A glutamate on a short helical stretch, with an isoleucine beside it, marked the site studied on the nucleoside diphosphate kinase regulator from Pseudomonadota. Nearby strands contributed valines and a tryptophan, and loops supplied basic side chains. A series of antibody Fv variants was ranked against this surface. All structures and binding changes described here were computed predictions, not experimental observations.

The target sequence was: MNEIRRDLAPAITLGRADHTKLNALAMAGLERMPDLADRLLEELERAKVVADEKLPEGVVRMGSSITYVTNEGKEQTVTLVYPADADIEAGRVSVMTPIGTALVGLKAGQSITWRDRADRRHKLTVVSVLAPQVA

The starting Fv was: VH: EVQLVQSGAEVKKPGESLKISCKGSGYTFTKLDIGWVRQMPGKGLEWMGIIDPKNSKTRYSPSFQGQVTISADKSITTAYLQWSSLKASDTAMYYCAKTAILNAISYWGQGTLVTVSS VL: DIVMTQTPLSSPVTLGQPASISCRSSQSVVDFLEFTRLSWLQQRPGQPPRLLIYDEMNRYSGVPDRFSGSGAGTDFTLKISRVEAEDVGVYYCMQMVSDPYTFGGGTKVEIK

Modelled complex:
């Protein structure tokens, strides 16, 4: 009901490490967040898995920094992380959130469009994706 | 490290003007909003309004619209709350607070006690 | 305006025992991005408020894991699994989905 829905899109592409960790996370999340966990599992099941070094540049992966804009025009930058690393002060947003789950596998220029409970259309457009920084 | 440092306590008489400040550091001041919250002595928290420091766009709670002015000077990373004519009922603690990306108010200033008495 | 109703007004608790604080919103606090914009704040005596929980259940950085948030519909709960002396203070829920933003009336946690 309150779930973000993408426009029709092909299966996402993921690196092997992220695919493995995200599967474990989604399975662990079935109790607390069943709708998000189920959605993530569906995406993971149909995802194209590649060796980590072969993941195309600009695809959202775990640790990516994503800049997006909404139809209200406010630009924001978030870093997509696993739940234990979430920190809103640093802009780190858990993948186990409505927008976090939706961002996995997107790339610049792609949009997420949905309707809220009042049947109003909303749109979020990815402006840029930066690969994770090595610590 | 995020810091919101507010100006010091004020003792004023009714009818006087006042402008209190909130200086932000440790983050990009123009990317996040600054809100103001009133706490009357012994009472709960009341939302007064918010400012986007990038463009100075403000939104006021209806209870405070026309009663105070919220402003910001992004060149010195400072937000302000001001009254043109104080009333005794303005006696309270005033907090500034900043937003985080996509989320709630994440950090609070130390507060400025304003006392208005005749 | 969205009314936030907290119960109880006061919660005296024995050290080491759990505490549970309720907050009810008069309408949905879910925003257009599907975030539940419900925060929990702690105000220790003589101190400014500080953020404990954002978006219903997410612990802010540096907040001990004895604090947890949950909710269903418009009903939200803050739990402290084992109350410590430093947990004394007033706890507020807050919504940031609709102007004006609003707070609950507060719940005082004290050691009995």
């Amino acid at each position: 009901m309150n779930e973000i829905r993408r426009d029709l899109a092909p299966a996402i592409t993921l690196g092997r490490a992220d695919h493995t960790k995200l599967n474990a996370l989604a399975m662990a999340g079935l109790e607390r967040m069943p709708d998000l966990a189920d959605r993530l599992l569906e995406e993971l099941e149909r995802a194209k898995v590649v060796a980590d070094e072969k993941l195309p540049e600009g695809v959202v992966r775990m640790g990516s920094s994503i800049t997006y804009v909404t139809n209200e025009g406010k630009e924001q930058t978030v870093t997509l992380v696993y739940p234990a690393d979430a920190d809103i002060e640093a802009g780190r947003v858990s993948v186990m959130t409505p927008i976090g789950t939706a961002l996995v596998g997107l790339k610049a220029g792609q949009s997420i469009t949905w309707r809220d409970r009042a049947d109003r259309r909303h749109k979020l457009t990815v402006v840029s994706v930066l690969a994770p920084q090595v610590a | 490290e995020v810091q919101l440092v507010q100006s010091g306590a004020e003792v004023k008489k009714p009818g006087e003007s006042l402008k209190i400040s909130c200086k932000g550091s440790g983050y990009t001041f123009t990317k996040l909003d600054i809100g103001w919250v009133r706490q009357m002595p012994g009472k709960g928290l009341e939302w007064m309004g918010i400012i986007d420091p990038k463009n100075s766009k403000t939104r006021y709670s209806p209870s405070f619209q026309g009663q105070v002015t919220i402003s910001a000077d992004k060149s010195i990373t400072t937000a302000y709350l001001q009254w043109s004519s104080l009333k005794a009922s303005d006696t309270a603690m005033y907090y500034c607070a900043k937003t985080a990306i996509l989320n709630a108010i994440s950090y609070w200033g130390q507060g400025t006690l304003v006392t208005v008495s005749s | 305006d969205i009314v936030m109703t907290q119960t109880p007004l006061s919660s005296p608790v024995t050290l080491g025992q759990p505490a549970s604080i309720s907050c009810r919103s008069s309408q949905s606090v879910v925003d257009f991005l599907e975030f539940t914009r419900l925060s929990w704040l702690q105000q220790r005596p003589g101190q400014p408020p500080r953020l404990l929980i954002y978006d219903e259940m997410n612990r802010y950085s540096g907040v001990p894991d004895r604090f947890s948030g949950s909710g269903a519909g418009t009903d939200f709960t803050l739990k402290i699994s084992r109350v410590e002396a430093e947990d004394v203070g007033v706890y507020y829920c807050m919504q940031m989905v609709s102007d004006p933003y609003t707070f609950g009336g507060g719940t005082k946690v004290e050691i009995k």

Binder residues carry H: or L: for the heavy or light chain, each numbered sequentially, and target residues carry no prefix. Each trial was built on and compared with the best design so far, called the reference.

The first trial assessed tyrosine in place of H:Ala100 together with arginine in place of H:Asn103, and the binder was predicted to underperform the reference. Within CDR-H3, the alanine had rested against Ile88, while the asparagine had no consistent partner. The variant could not be placed reliably. Crowding was plausible, but neither mutation could be blamed individually.

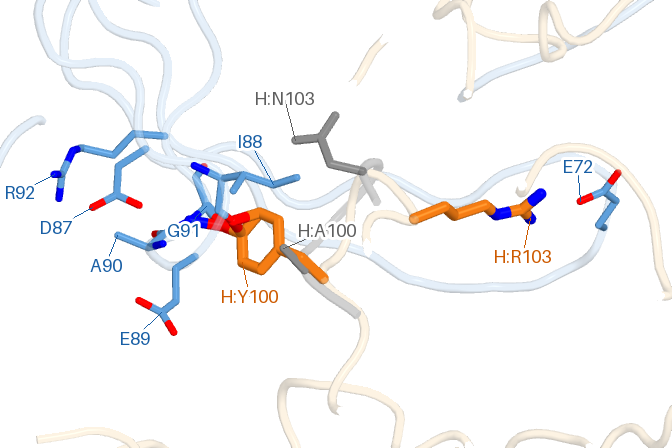
Tyrosine in place of H:Ala100 and arginine in place of H:Asn103 near Glu72, Ile88 and Glu89, with old side chains gray, new ones orange and target residues blue. Throughout, dashed lines are the polar contacts of just the one model drawn; a bond that most other predictions lack is treated as absent in the text.

With isoleucine in place of L:Tyr54, the complex was expected to form less readily. This framework tyrosine had lain against Ile88. The new binding geometry was uncertain, but a shorter, branched side chain may have failed to replace the ring's broad face.

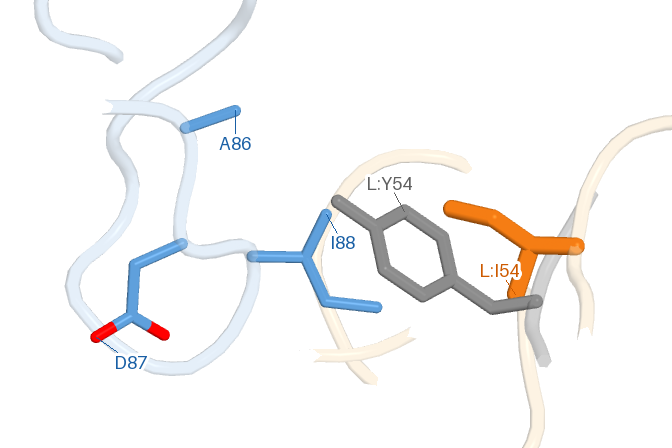
Isoleucine in place of L:Tyr54, with Ala86, Asp87 and Ile88.

Introducing glutamine in place of H:Lys98 lowered predicted binding. The lysine, in CDR-H3, had formed a salt bridge with Glu89. No dependable arrangement emerged for the variant, although losing the positive charge opposite that carboxylate was a likely cause.

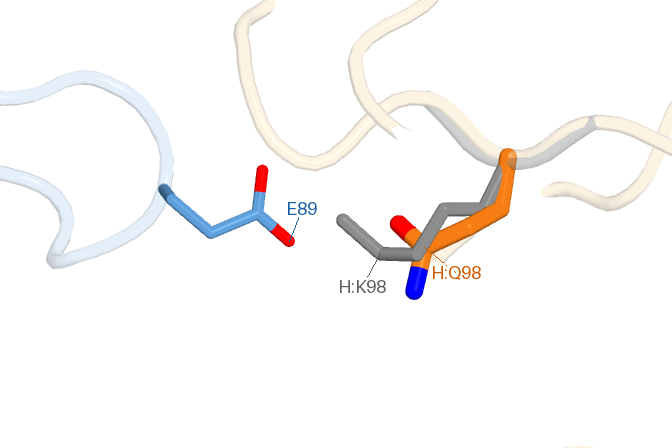
Glutamine in place of H:Lys98, superimposed on the earlier design's pose beside Glu89.

When aspartate was introduced in place of H:Ile101, the modelled complex was weaker. This CDR-H3 isoleucine had sat against Gly91, whereas the aspartate's contacts could not be assigned. Stripping water from a carboxylate at a position suited to nonpolar contact would probably have been costly.

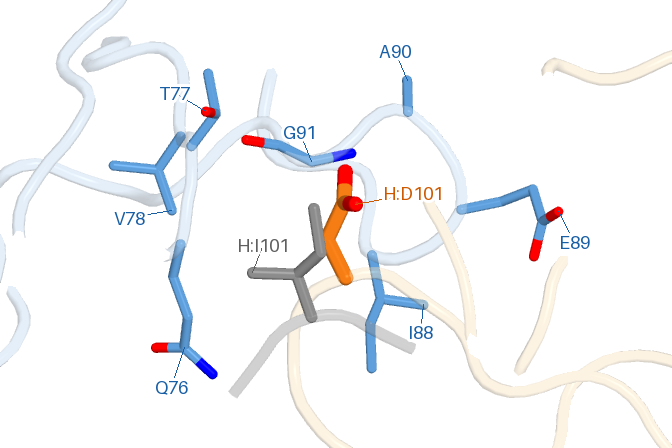
Aspartate in place of H:Ile101, with Val78, Ile88 and Gly91.

The binder bearing tryptophan in place of L:Phe32 and tyrosine in place of L:Glu34, both in CDR-L1, outperformed the reference in the prediction. The tryptophan kept the phenylalanine's contacts with Thr70, Trp114 and His122 and its backbone hydrogen bond to Trp114, but not its contact with Glu72. The tyrosine retained Ile4 and Pro98 and added Trp114, giving up Asn2 and a hydrogen bond to the Glu3 backbone. More aromatic surface around Trp114 may have helped, though the contributions were inseparable. Both mutations were carried forward.

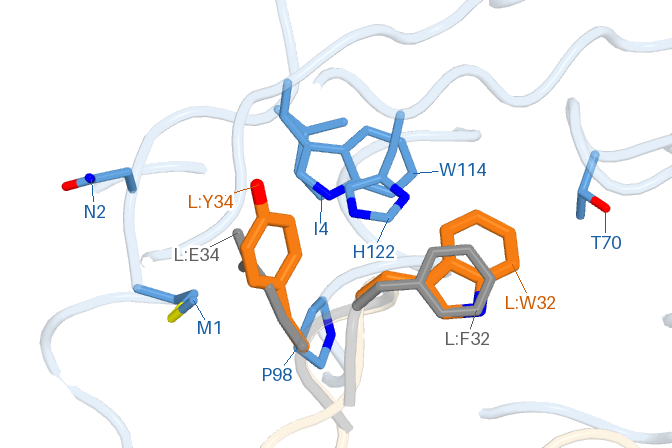
Tryptophan in place of L:Phe32 and tyrosine in place of L:Glu34, with Ile4, Thr70, Pro98, Trp114 and His122.

For serine in place of L:Phe35, the computed verdict was improvement. The CDR-L1 phenylalanine had covered Thr97, Pro98 and Ile99, while serine only grazed Pro98. Elsewhere, L:Tyr34 left Pro98 and Trp114, H:Val2 reached Glu89, and H:Leu102 met Ile88. A small polar residue perhaps let the Fv settle more favorably against the helix. The serine joined the reference.

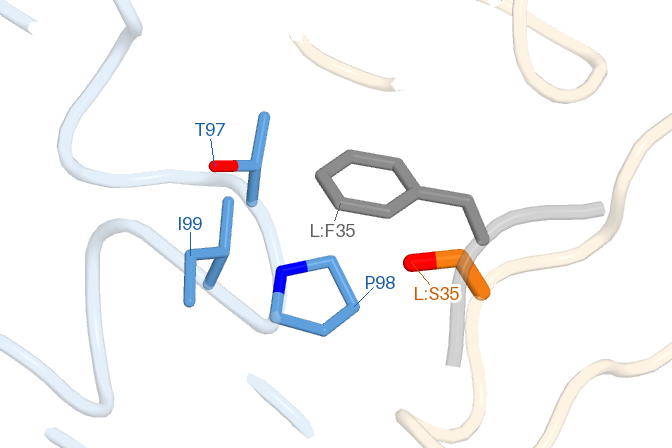
Serine in place of L:Phe35, with Thr97, Pro98 and Ile99.

Valine in place of L:Tyr34 was assessed with isoleucine in place of L:Ser35, and predicted binding fell far below the reference. Valine kept the tyrosine's contacts with Asn2, Glu3 and Ile4 and added Pro98, but lost a hydrogen bond to the Arg115 backbone. Isoleucine found no lasting partner, and the recently gained H:Val2 and H:Leu102 contacts disappeared. Either mutation could have been responsible.

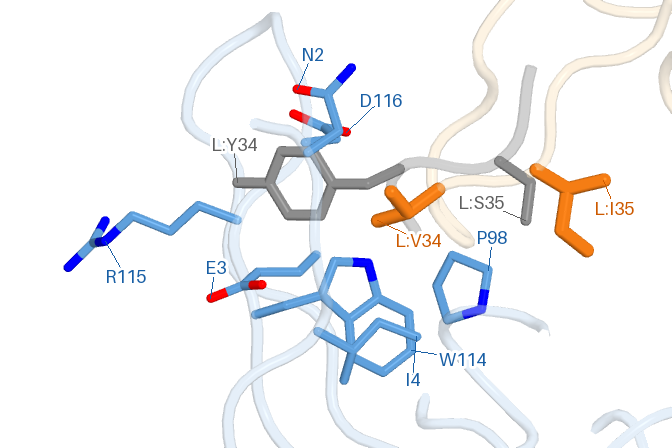
Valine in place of L:Tyr34 and isoleucine in place of L:Ser35, with Ile4, Pro98 and Arg115.

With valine alone in place of L:Ser35, the complex was predicted to form less readily. Valine pressed against Pro98, which serine had only brushed, so added contact was no advantage in itself. As with phenylalanine, a larger nonpolar group seemed to suit this position less well.

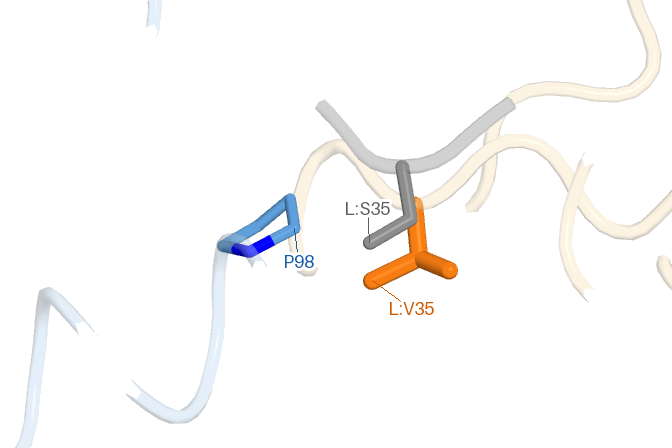
Valine in place of L:Ser35, beside Pro98.

Introducing lysine in place of L:Tyr60, in CDR-L2, reduced computed binding. The tyrosine had contacted Ile88 and Glu89 and hydrogen-bonded to the latter, whereas lysine scarcely reached Glu89. A complementary charge apparently could not make up for a well-placed ring and hydroxyl.

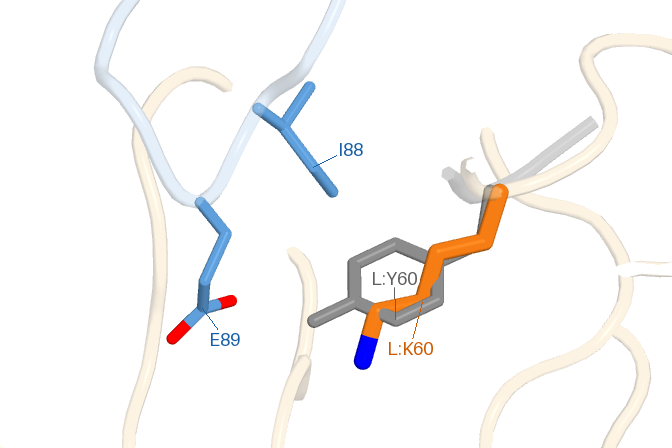
Lysine in place of L:Tyr60, with Ile88 and Glu89.

When isoleucine stood in place of H:Ala104, the modelled complex was tighter. A glancing CDR-H3 contact with Ile88 became firm packing, although H:Leu102 lost touch with Ile88 and Val93. Better burial of Ile88 by the larger side chain probably outweighed those losses, and the mutation was retained.

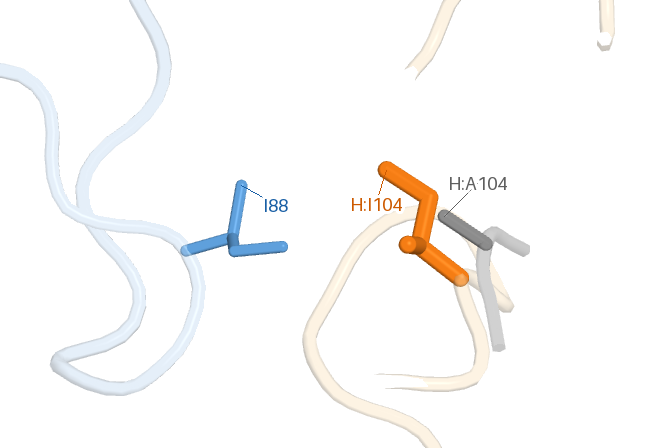
Isoleucine in place of H:Ala104, beside Ile88.

The binder bearing phenylalanine in place of H:Ile101 was predicted to underperform the reference. By then, the isoleucine nestled among Val78, Ile88, Gly91, Arg92 and Val93. Phenylalanine instead lay along Ile88 to Gly91, with a hydrogen bond between its backbone and that of Ile88, while H:Ala100 gained Glu89 and H:Leu102 regained Val93. These additions seemingly did not repay the loss of isoleucine's fit against the valines.

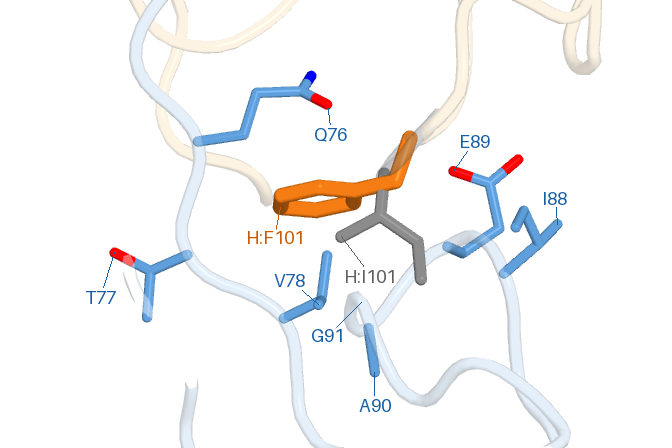
Phenylalanine in place of H:Ile101, with Val78, Ile88, Glu89 and Gly91.

For histidines in place of both H:Lys98 and H:Leu102, the predicted verdict was severe impairment. The lysine had paired with Glu89 and the leucine had contacted Ile99, but the variant gave no trustworthy structure. Histidine, being shorter and mostly neutral, would be a poor partner for Glu89, though its share of the loss was not isolated.

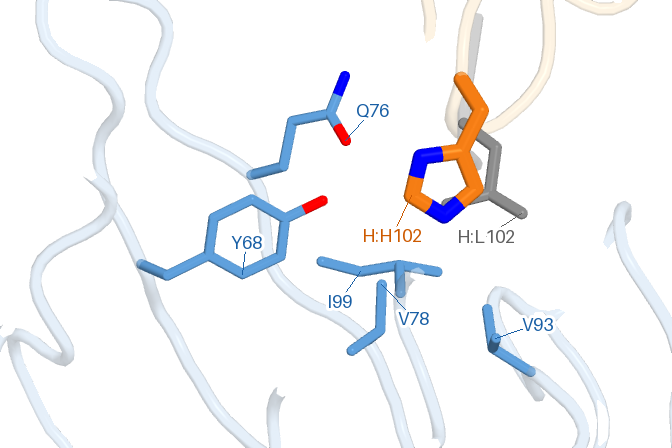
Histidine in place of H:Leu102, with Tyr68, Gln76, Val93 and Ile99.

Assessed alone, phenylalanine in place of H:Leu102 left predicted binding below the reference. The ring preserved this CDR-H3 position's contact with Ile99 and added Val93, so the contacts did not explain the decline.

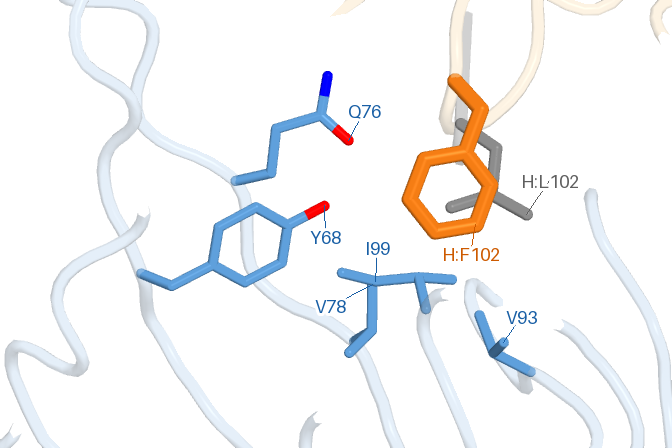
Phenylalanine in place of H:Leu102, with Tyr68, Val93 and Ile99.

With glycine in place of L:Ser28, the complex was expected to form about as readily. This CDR-L1 serine had only skimmed Arg117, and glycine made no persistent contact, suggesting a peripheral position. The reference kept its serine.

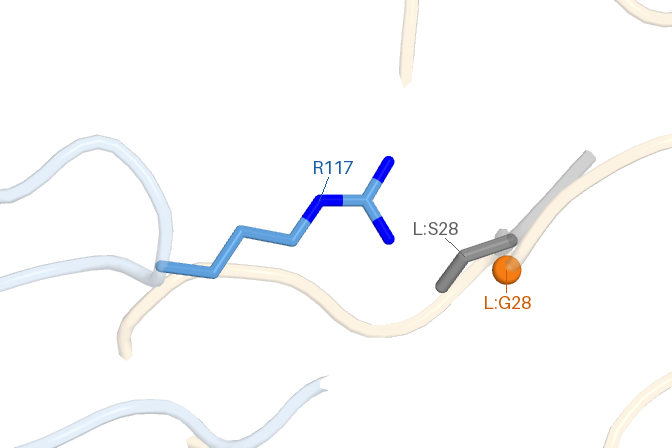
Glycine in place of L:Ser28, near Arg117.

Introducing aspartate in place of L:Tyr34 raised predicted binding. In the current reference, tyrosine lay against Glu3 and Ile4. Aspartate kept Ile4 and formed salt bridges with Arg39 and Arg117, while L:Tyr60 lost its packing against Glu89. The starting glutamate had made neither bridge, so the benefit probably depended on geometry as well as charge. This variant became the reference.

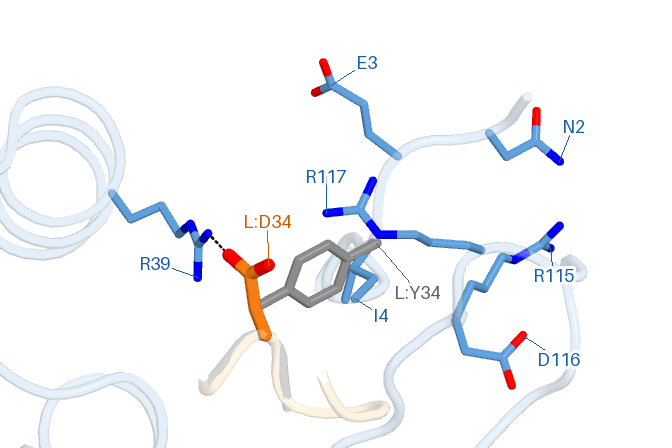
Aspartate in place of L:Tyr34, with Ile4, Arg39 and Arg117.

When glutamate was introduced in place of H:Asp33, in CDR-H1, the modelled complex was about as tight. Both acids formed a salt bridge with Lys74, and the longer one also leaned against it without evident benefit. The aspartate was kept.

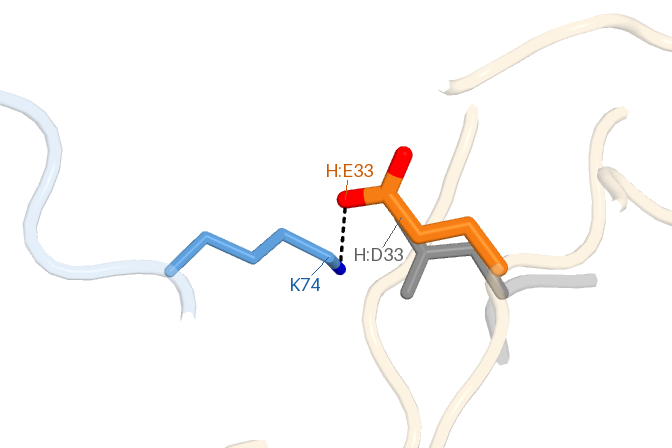
Glutamate in place of H:Asp33, beside Lys74.

The binder bearing tyrosine in place of H:Ser106 was predicted to underperform the reference by a wide margin. The CDR-H3 serine's hydrogen bond to Glu89 gave way to simple packing. Also lost were the H:Lys98 salt bridge, the H:Val2 contact with Glu89 and the H:Ile101 contact with Ile88. The bulky ring appeared to disrupt the whole arrangement around the glutamate.

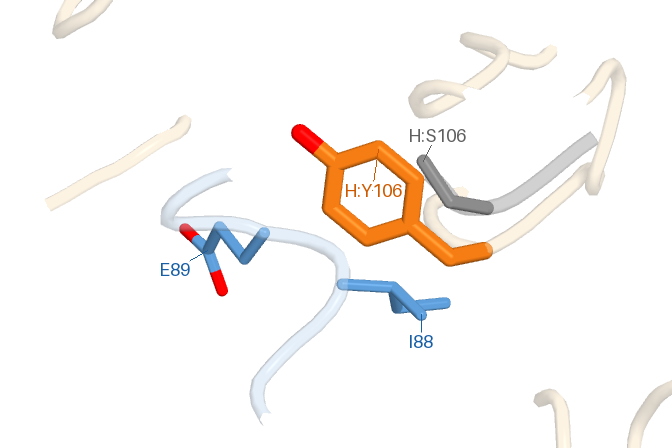
Tyrosine in place of H:Ser106, with Ile88 and Glu89.

The best design overall combined L:Trp32, L:Asp34, L:Ser35 and H:Ile104. Its interface was modelled with confidence, and its predicted binding ranked far above that of the start.

Its sequence was: VH: EVQLVQSGAEVKKPGESLKISCKGSGYTFTKLDIGWVRQMPGKGLEWMGIIDPKNSKTRYSPSFQGQVTISADKSITTAYLQWSSLKASDTAMYYCAKTAILNIISYWGQGTLVTVSS VL: DIVMTQTPLSSPVTLGQPASISCRSSQSVVDWLDSTRLSWLQQRPGQPPRLLIYDEMNRYSGVPDRFSGSGAGTDFTLKISRVEAEDVGVYYCMQMVSDPYTFGGGTKVEIK

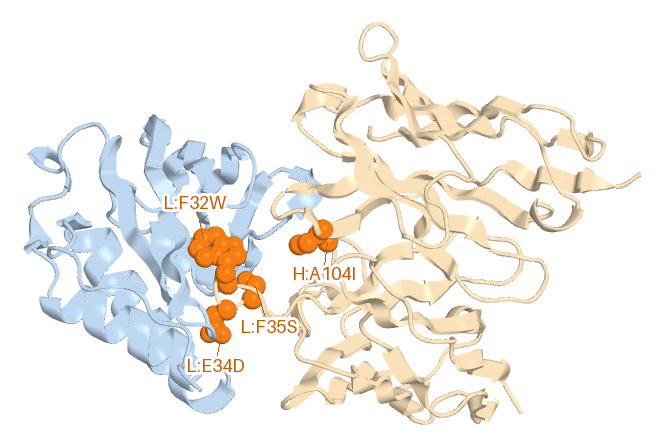
The whole final complex, with the target pale blue, the binder pale orange and side chains that differ from the start as orange spheres.

Taken together, the predictions favored a binder that enclosed Ile88 and Glu89. The glutamate was best served by a positive charge at H:Lys98 and hydrogen bonds from the small H:Ser106 and from L:Tyr60. Ile88 suited nonpolar cover from H:Ala100, H:Ile104 and the rings of L:Tyr54 and L:Tyr60, with aliphatic H:Ile101 and H:Leu102 extending to Val78, Val93 and Ile99. Beyond that core, the favored design set an aromatic L:Trp32 and aliphatic L:Leu33 against Trp114, a short acid at L:Asp34 by Arg39 and Arg117, and the acids H:Asp33 and H:Asp52 opposite Lys74.

The predictions disfavored removing the charge of H:Lys98, placing a ring at H:Ser106, H:Ile101 or H:Leu102, making H:Ile101 acidic, or exchanging L:Ser35 for a larger nonpolar residue. Added bulk was most clearly rewarded at H:Ile104, where it completed a marginal contact with Ile88.